# Edits to a minibinder against a bacterial heme-binding protein

The target was a bacterial heme-binding protein with the sequence: MSSENIPEIAVSSLSLSSAATIVDAALVLGRRSNFKPLTVAVLDAGGHLVAFKREDASGILRPQIAVGKAWGALGMRLGGRVLAQRAEAHPGFYNALNAVSEGRMVPVPGGVLVRGTDNAVIGAVGISGDIPDNDERCAIAGIEQAGLIADAG

The starting binder was: MKLTEEEEMFYEFMDFFGRSSGFDSEEAERFAKLALKIYIKSGGEVPKSLAEIMKMAEENPDDYEDFFNQ

Computed backbone of the complex, before any changes:
């Protein structure tokens, strides 16, 4: 009985409900701010897709970019803002990491780690559609609306 | 042996790549240790592909067994 009532197991996992809240809140900010059409992807800690939306007219490459921002943040355990800075400083290393992972990492702003209240990484959000800074703003807003902690790097 | 920050990041990146590609925990750890050993022995050169990692292990079994016996 008490094991069924241990919220940490349920709270520490990125639920579909939380992921859907993140996606919808990110899109609300994008529309309220009149950003270009967005694509939003939410991955769990294992890098598997949990929730996804692509707004009308969002380009056909945006799904790959959104997923790659989130995946790269998880793989490096760093938000896309810091990843972008490190990739500029060490382009050979980061290009090689991307190559060995078969193109799965997009090291630019707009990939944001999702941390639970215990500060553990439980997933990541990736957004593509507007400039990277605006994508990042939407990801942060989505995560915070879900009551979780955003770590952009 | 202590790893540099870059070596530790590379190890964790490869572990995540394996797990996200369907490896179980033990497979992912073995894969990441192998990739790390190749990275260190090459003087910091990232392997070009999964196939290169497997080829290096098959061609040099004595060089890479240490990571599997830890």
């Amino acid at each position: 009985m008490s094991s069924e009532n241990i919220p940490e197991i349920a709270v520490s996992s990125l639920s579909l409900s939380s992921a859907a809240t993140i996606v919808d809140a990110a899109l609300v900010l994008g529309r309220r701010s009149n950003f270009k059409p967005l694509t939003v992807a939410v991955l769990d800690a294992g890098g598997h897709l949990v929730a996804f939306k692509r707004e009308d007219a969002s380009g056909i490459l945006r799904p790959q970019i959104a997923v790659g921002k989130a995946w790269g943040a998880l793989g490096m355990r760093l938000g896309g803002r810091v990843l972008a800075q490190r990739a500029e400083a060490h382009p050979g290393f980061y290009n090689a990491l991307n190559a060995v992972s078969e193109g799965r990492m997009v090291p630019v702003p707009g990939g944001v780690l999702v941390r639970g209240t215990d500060n553990a990484v439980i997933g990541a959000v990736g957004i593509s559609g507007d400039i990277p800074d605006n994508d990042e703003r939407c990801a942060i807003a989505g995560i915070e609306q879900a009551g979780l902690i955003a770590d952009a790097g | 042996m202590k790893l540099t920050e870059e070596e530790e990041m590379f190890y964790e990146f490869m572990d995540f790549f394996g797990r996200s590609s369907g490896f179980d925990s033990e497979e992912a750890e073995r894969f990441a240790k192998l990739a790390l050993k190749i990275y260190i022995k090459s003087g910091g050169e990232v392997p070009k592909s999964l196939a290169e990692i497997m080829k290096m292990a098959e061609e040099n079994p004595d060089d890479y067994e240490d990571f599997f016996n830890q």

All structures were computer models, and every effect on binding was predicted from them rather than measured.

## Round 1: E6F+E12K+F17A

E6F+E12K+F17A scored below the starting binder, which remained the working design. In the binder's first helix, E6 had rested on target F93, E12 had grazed target G75 and R77, and F17 had covered target W71, S101, E102 and R104. The variant could not be placed reliably. Removing the F17 ring was a plausible cause, though not tested alone.

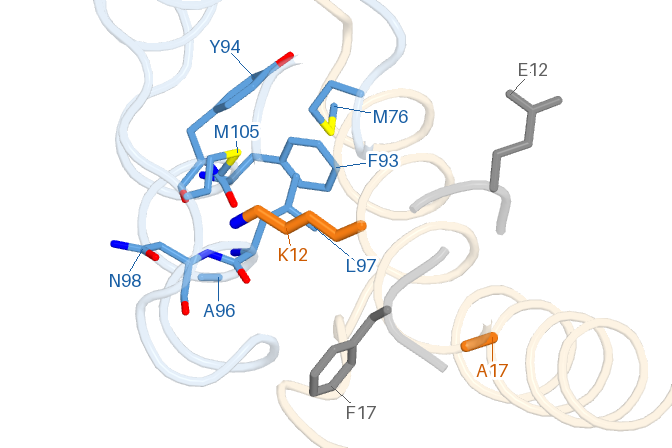
F17A and E12K overlaid on the earlier pose near target M76, F93 and L97, with old side chains gray, new ones orange and target residues blue. In every panel, a dashed line is a polar contact in that particular model; the text goes by what most predictions agree on, which may be fewer bonds.

## Round 2: S21D+S49T+L50A+Y64S

S21D+S49T+L50A+Y64S scored above the working design and replaced it. Binder D21 turned a hydrogen bond with target R104 into a salt bridge, and loop residue T49 lay against target E102. Binder L50 had only brushed E102, whereas A50 contacted target V100 and formed a backbone-to-backbone hydrogen bond with it, perhaps because a small side chain allowed a closer approach.

Binder position 64 remained outside the interface. Elsewhere, binder M9 and F10 gained contact with target F93 as binder V46 lost it. No single edit could be credited.

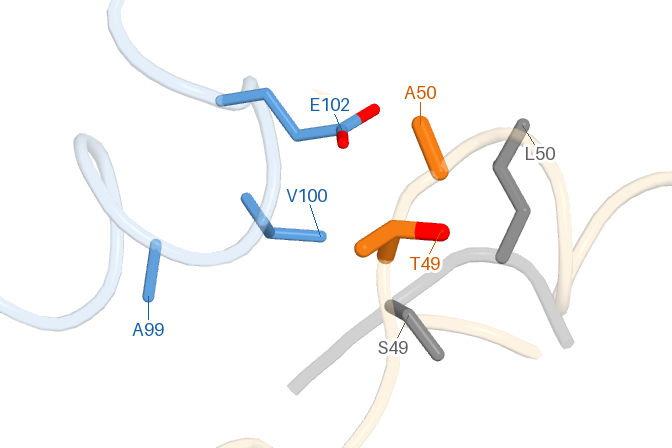
S49T and L50A beside target A99, V100 and E102.

## Round 3: A51K

A51K scored above the working design and was kept. Neither side chain at this third-helix position held a steady contact with the target, so the contacts did not explain the gain.

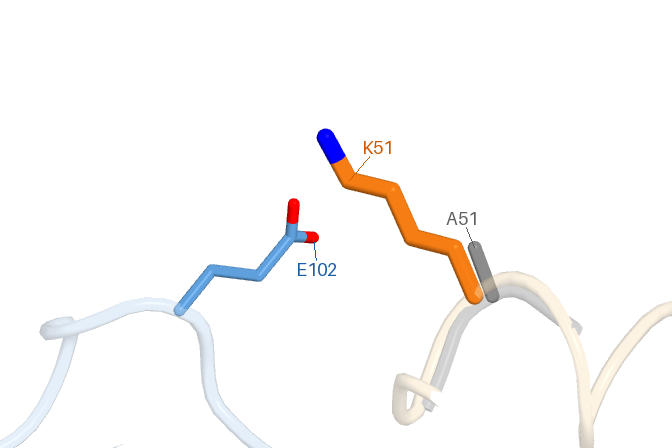
A51K with target E102.

## Round 4: M14H+D21Q

With M14H+D21Q, the binder scored far below the working design, and both edits were dropped. Binder M14 had lain against target V100, and D21 had paired with target R104. No dependable complex emerged. Histidine probably suited the nonpolar valine less well, and neutral glutamine could not form the salt bridge.

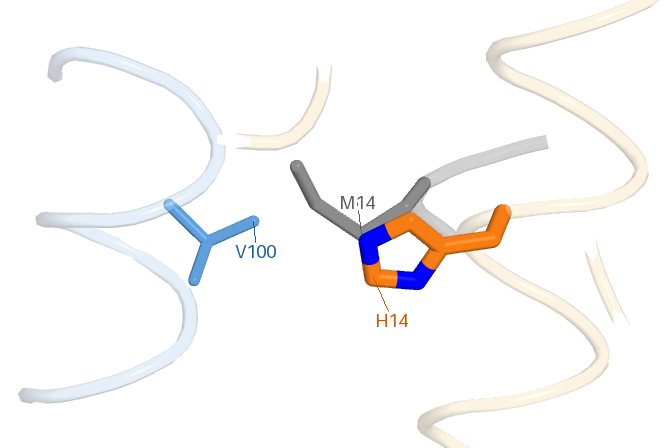
M14H next to target V100.

## Round 5: E5K+E6A+F13W+K51Q

E5K+E6A+F13W+K51Q scored far below the working design and was discarded, its placement uncertain. E5K reversed a charge paired with target R86, E6A shortened a side chain touching target F93, and K51Q removed the recently adopted lysine. Binder F13 had nestled among target W71, G75, M76, L97, S101 and M105, where tryptophan may have been too bulky.

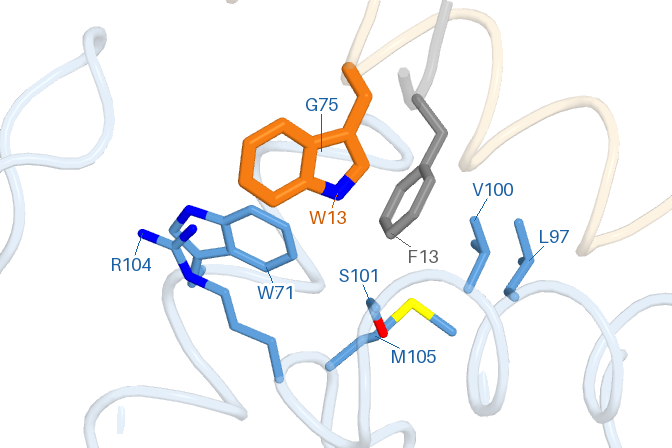
F13W overlaid on the earlier pose among target W71, G75, L97, S101 and M105.

## Round 6: K48L

The single edit K48L scored below the working design and was not retained. Lysine and leucine at this loop position both only skimmed target V100. The added hydrophobicity brought no new packing, and the contacts left the decline unexplained.

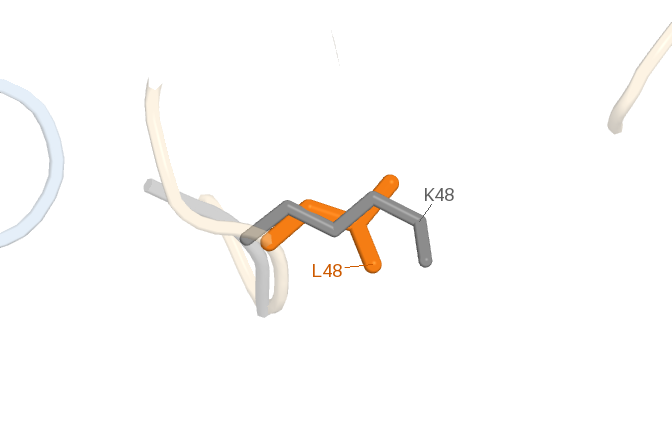
K48L, with no target residue near enough to draw.

## Round 7: F16I+D21Q

F16I+D21Q scored far below the working design and was rejected. Binder F16 had spread across target G46, G47, W71, L74 and G75. Glycines leave backbone exposed, which a flat ring probably covered better than branched isoleucine could. However, D21Q again removed the charge facing target R104, and the variant had no reliable pose.

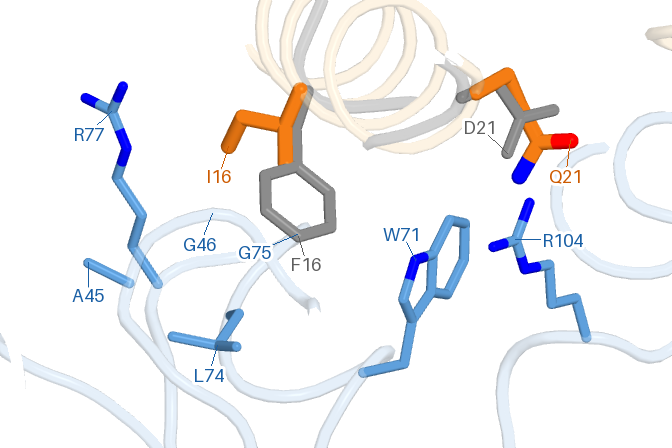
F16I and D21Q overlaid on the earlier pose near target G46, W71, L74, G75 and R104.

## Round 8: F10L+D21N+T49S+A50L

The variant F10L+D21N+T49S+A50L scored far below the working design and was set aside without a convincing complex. Binder F10 had contacted target F93, L97 and V100, a nonpolar patch that leucine might fill less fully. The other edits largely reversed round 2, neutralizing position 21 and restoring the original residues at 49 and 50.

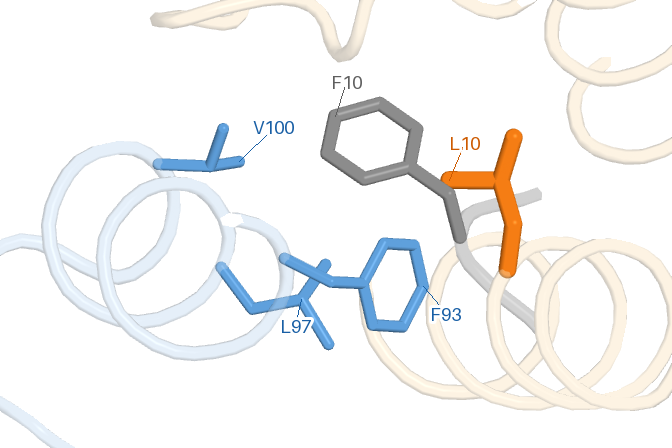
F10L facing target F93, L97 and V100.

## Round 9: F23M+K41M+E45K

F23M+K41M+E45K scored above the working design, and all three edits were carried forward. Binder positions 23 and 45 lay in loops and 41 in the second helix. None engaged the target steadily before or after, so any benefit was presumably indirect, perhaps through the binder's fold or charge distribution.

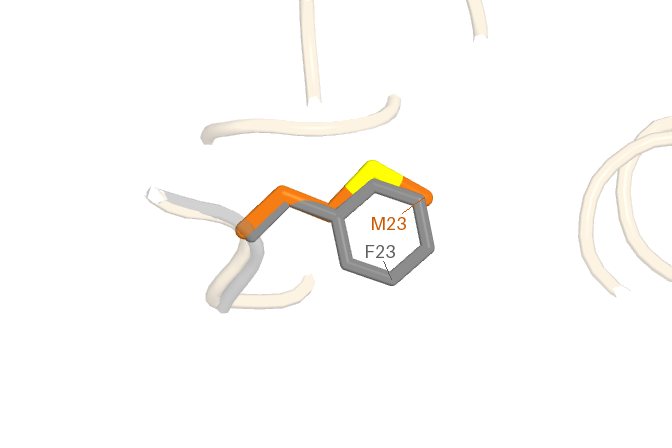
F23M, with no target residue within drawing range.

## Round 10: F10W+R19K+T49V

F10W+R19K+T49V scored far below the working design, which stayed in place. The variant's position on the target was unresolved. Tryptophan may have crowded target F93, L97 and V100, while valine removed a hydroxyl from the residue beside target E102. R19K preserved a positive charge that had sat near the like-charged target R77.

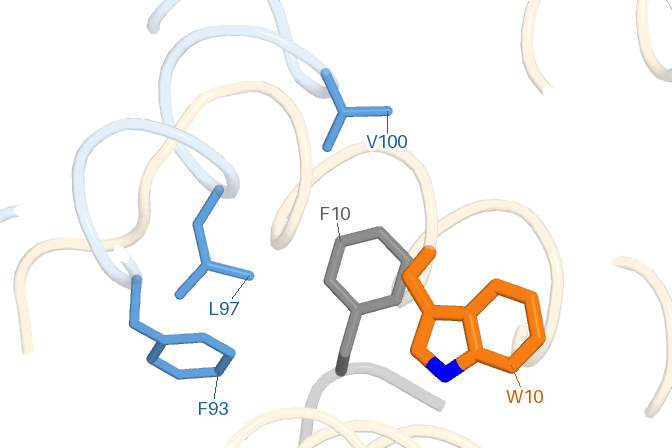
F10W overlaid on the earlier pose against target F93, L97 and V100.

## Round 11: D21S+T49I

Together, D21S+T49I scored far below the working design and were dropped. Binder S21 still hydrogen-bonded to target R104, but the salt bridge was gone, and I49 leaned on target V100 instead of E102. Backbone hydrogen bonds from binder S20 to target H48 and from binder A50 to target V100 also disappeared. The new nonpolar contact apparently did not offset these polar losses.

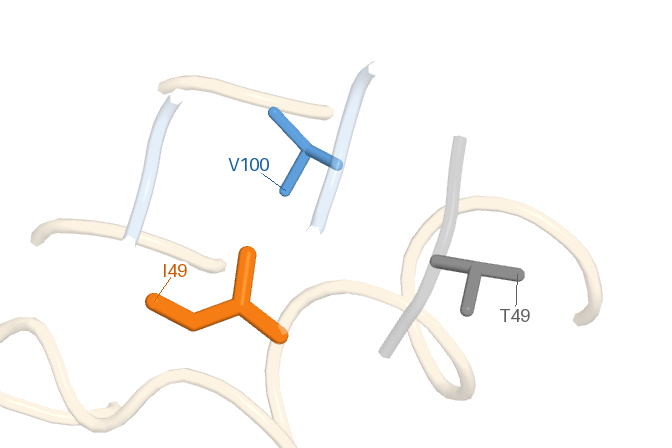
T49I near target V100, with the old binder overlaid on the new pose.

## Round 12: K48L+D66E

K48L+D66E scored below the working design and was not adopted. Binder L48 again only grazed target V100, and position 66, in the fourth helix, made no lasting contact. A salt bridge between binder E12 and target R77 was lost, but contacts at the edited sites offered no explanation.

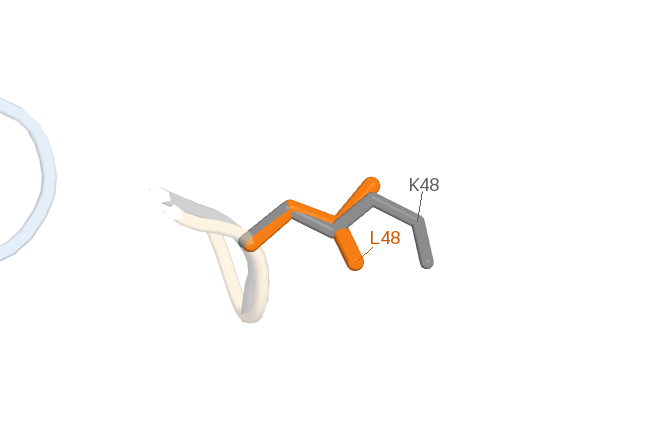
K48L, shown without target residues because none lay close enough.

## Round 13: F17Y+M23L

F17Y+M23L scored above the working design and took its place. Binder Y17 kept the ring's contacts with target W71, S101 and R104, and its hydroxyl may have suited this partly polar site, although no new hydrogen bond appeared. Binder L23 stayed off the interface, and the two effects were not separated. The bridge from binder E12 to target R77 was lost here too, suggesting that it was dispensable.

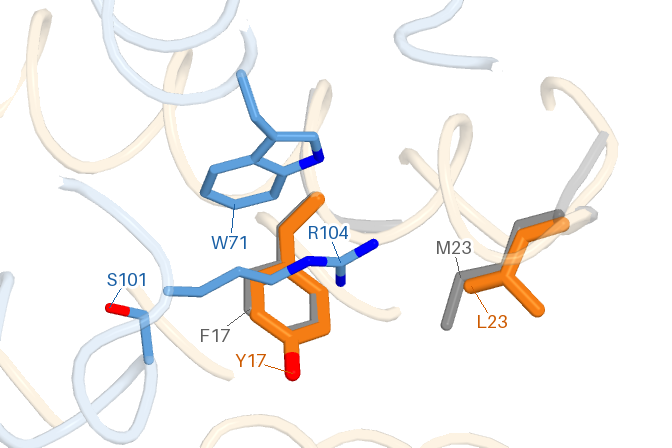
F17Y and M23L with target W71, S101 and R104.

## Round 14: M9E+Y17Q

With M9E+Y17Q, the binder scored far below the working design, and neither edit was kept. Binder E9 still touched target F93 and added a salt bridge to target R86. Q17 hydrogen-bonded to the backbone of target V100 but lost target R104, while binder A50 stopped packing against V100. The new polar bonds seemed a poor exchange for that packing.

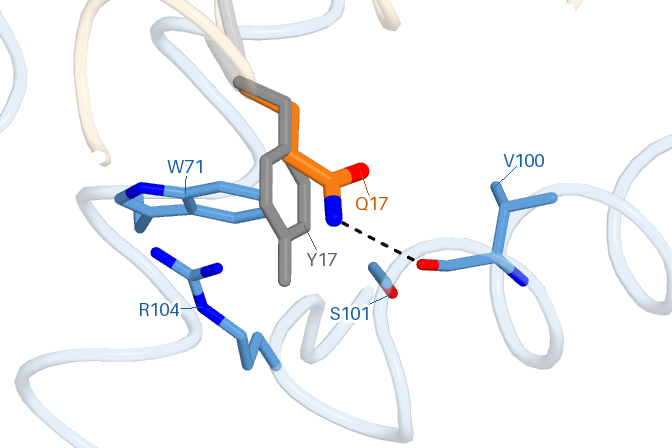
Y17Q among target W71, V100, S101 and R104.

## Round 15: A50V+K51V

A50V+K51V scored far below the working design and was discarded. No trustworthy pose was obtained. Binder A50 had sat backbone to backbone with target V100, an approach that branched valine may have obstructed. K51V also removed a positive charge near target E102, and consecutive valines may have destabilized the third helix.

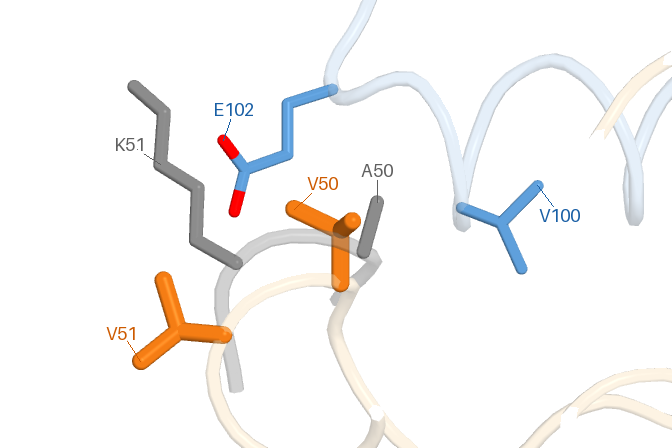
A50V and K51V beside target V100 and E102.

## Round 16: M9E+Y17L+S42T+K48Q

The combination M9E+Y17L+S42T+K48Q scored far below the working design and was rejected. Binder L17 reached target W71 and S101 but not R104, and binder A50 lost its packing against target V100. Contacts at binder positions 42 and 48 were unchanged. New salt bridges, from binder E9 to target R86 and binder E12 to target R77, did not rescue the variant.

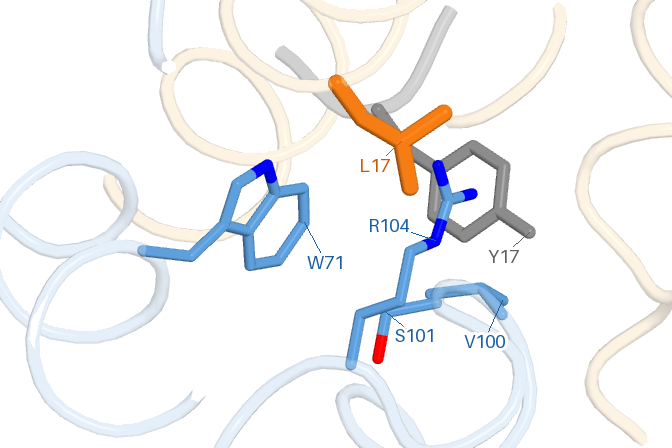
Y17L with target W71, V100, S101 and R104.

## Round 17: M9E+M14N+Y17L+L23M

M9E+M14N+Y17L+L23M scored far below the working design, leaving it unchanged. Binder E9 traded target F93 for M76 and R86, the short, polar N14 made only marginal contact with target V100, and L17 again missed target R104. Reduced packing along the first helix was a likely cause.

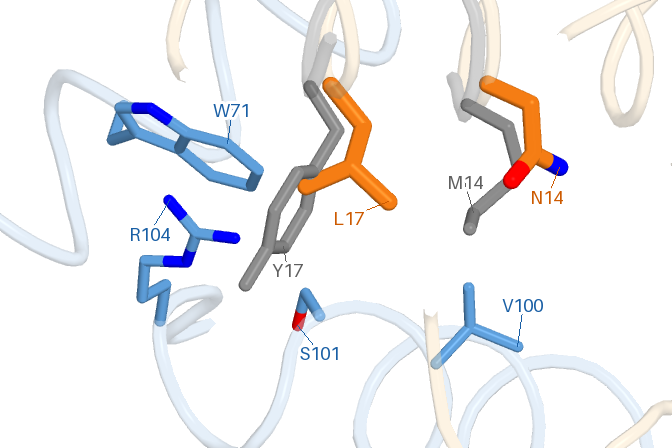
Y17L and M14N near target W71, V100, S101 and R104.

## Round 18: E12D+Y17L+A50M

E12D+Y17L+A50M scored far below the working design and was not kept. Binder D12 gained a salt bridge with target R77, but L17 lost target R104 and F13 lost target M105. Binder M50 retained neither alanine's packing nor its backbone hydrogen bond with target V100, consistent with limited room at that position.

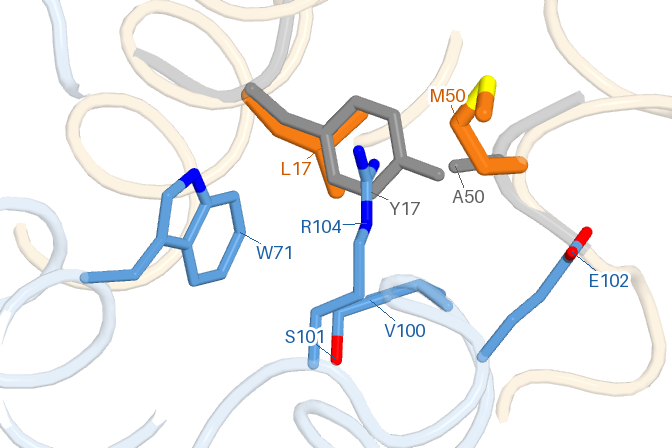
Y17L and A50M with target W71, V100, S101, E102 and R104.

## The final design

The best design came from round 13 and scored far above the start, with a confidently predicted interface. It carried F17Y+S21D+F23L+K41M+E45K+S49T+L50A+A51K+Y64S.

Its sequence was: MKLTEEEEMFYEFMDFYGRSDGLDSEEAERFAKLALKIYIMSGGKVPKTAKEIMKMAEENPDDSEDFFNQ

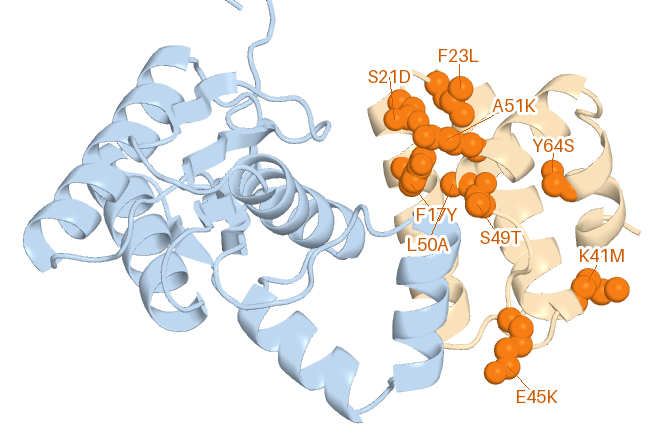
The final complex, with the target pale blue, the binder pale orange and side chains differing from the start as orange spheres.

## What the predictions favored

The binder's first helix carried most of the modelled interface. The predictions favored phenylalanine at binder positions 10, 13 and 16, covering the target's nonpolar surface from F93 and L97 to W71 and its neighboring glycines. They also favored methionine at 9 and 14, against target F93 and V100, and an aromatic ring at 17, reaching target W71 and R104.

Polar contacts bordered this core. Binder S20 hydrogen-bonded to target H48 and W71, and aspartate was preferred at 21, opposite target R104. Further along the binder, the preferred residues were threonine at 49 beside target E102, alanine at 50 against target V100, and lysine at 48 and 51.

The changes to avoid, mostly inferred from combined edits, were resizing the core phenylalanines, removing the ring at 17, placing polar residues at 9 or 14, neutralizing 21, making 49 nonpolar and enlarging 50. Extra salt bridges to target R77 or R86 did not restore predicted binding when core packing was lost.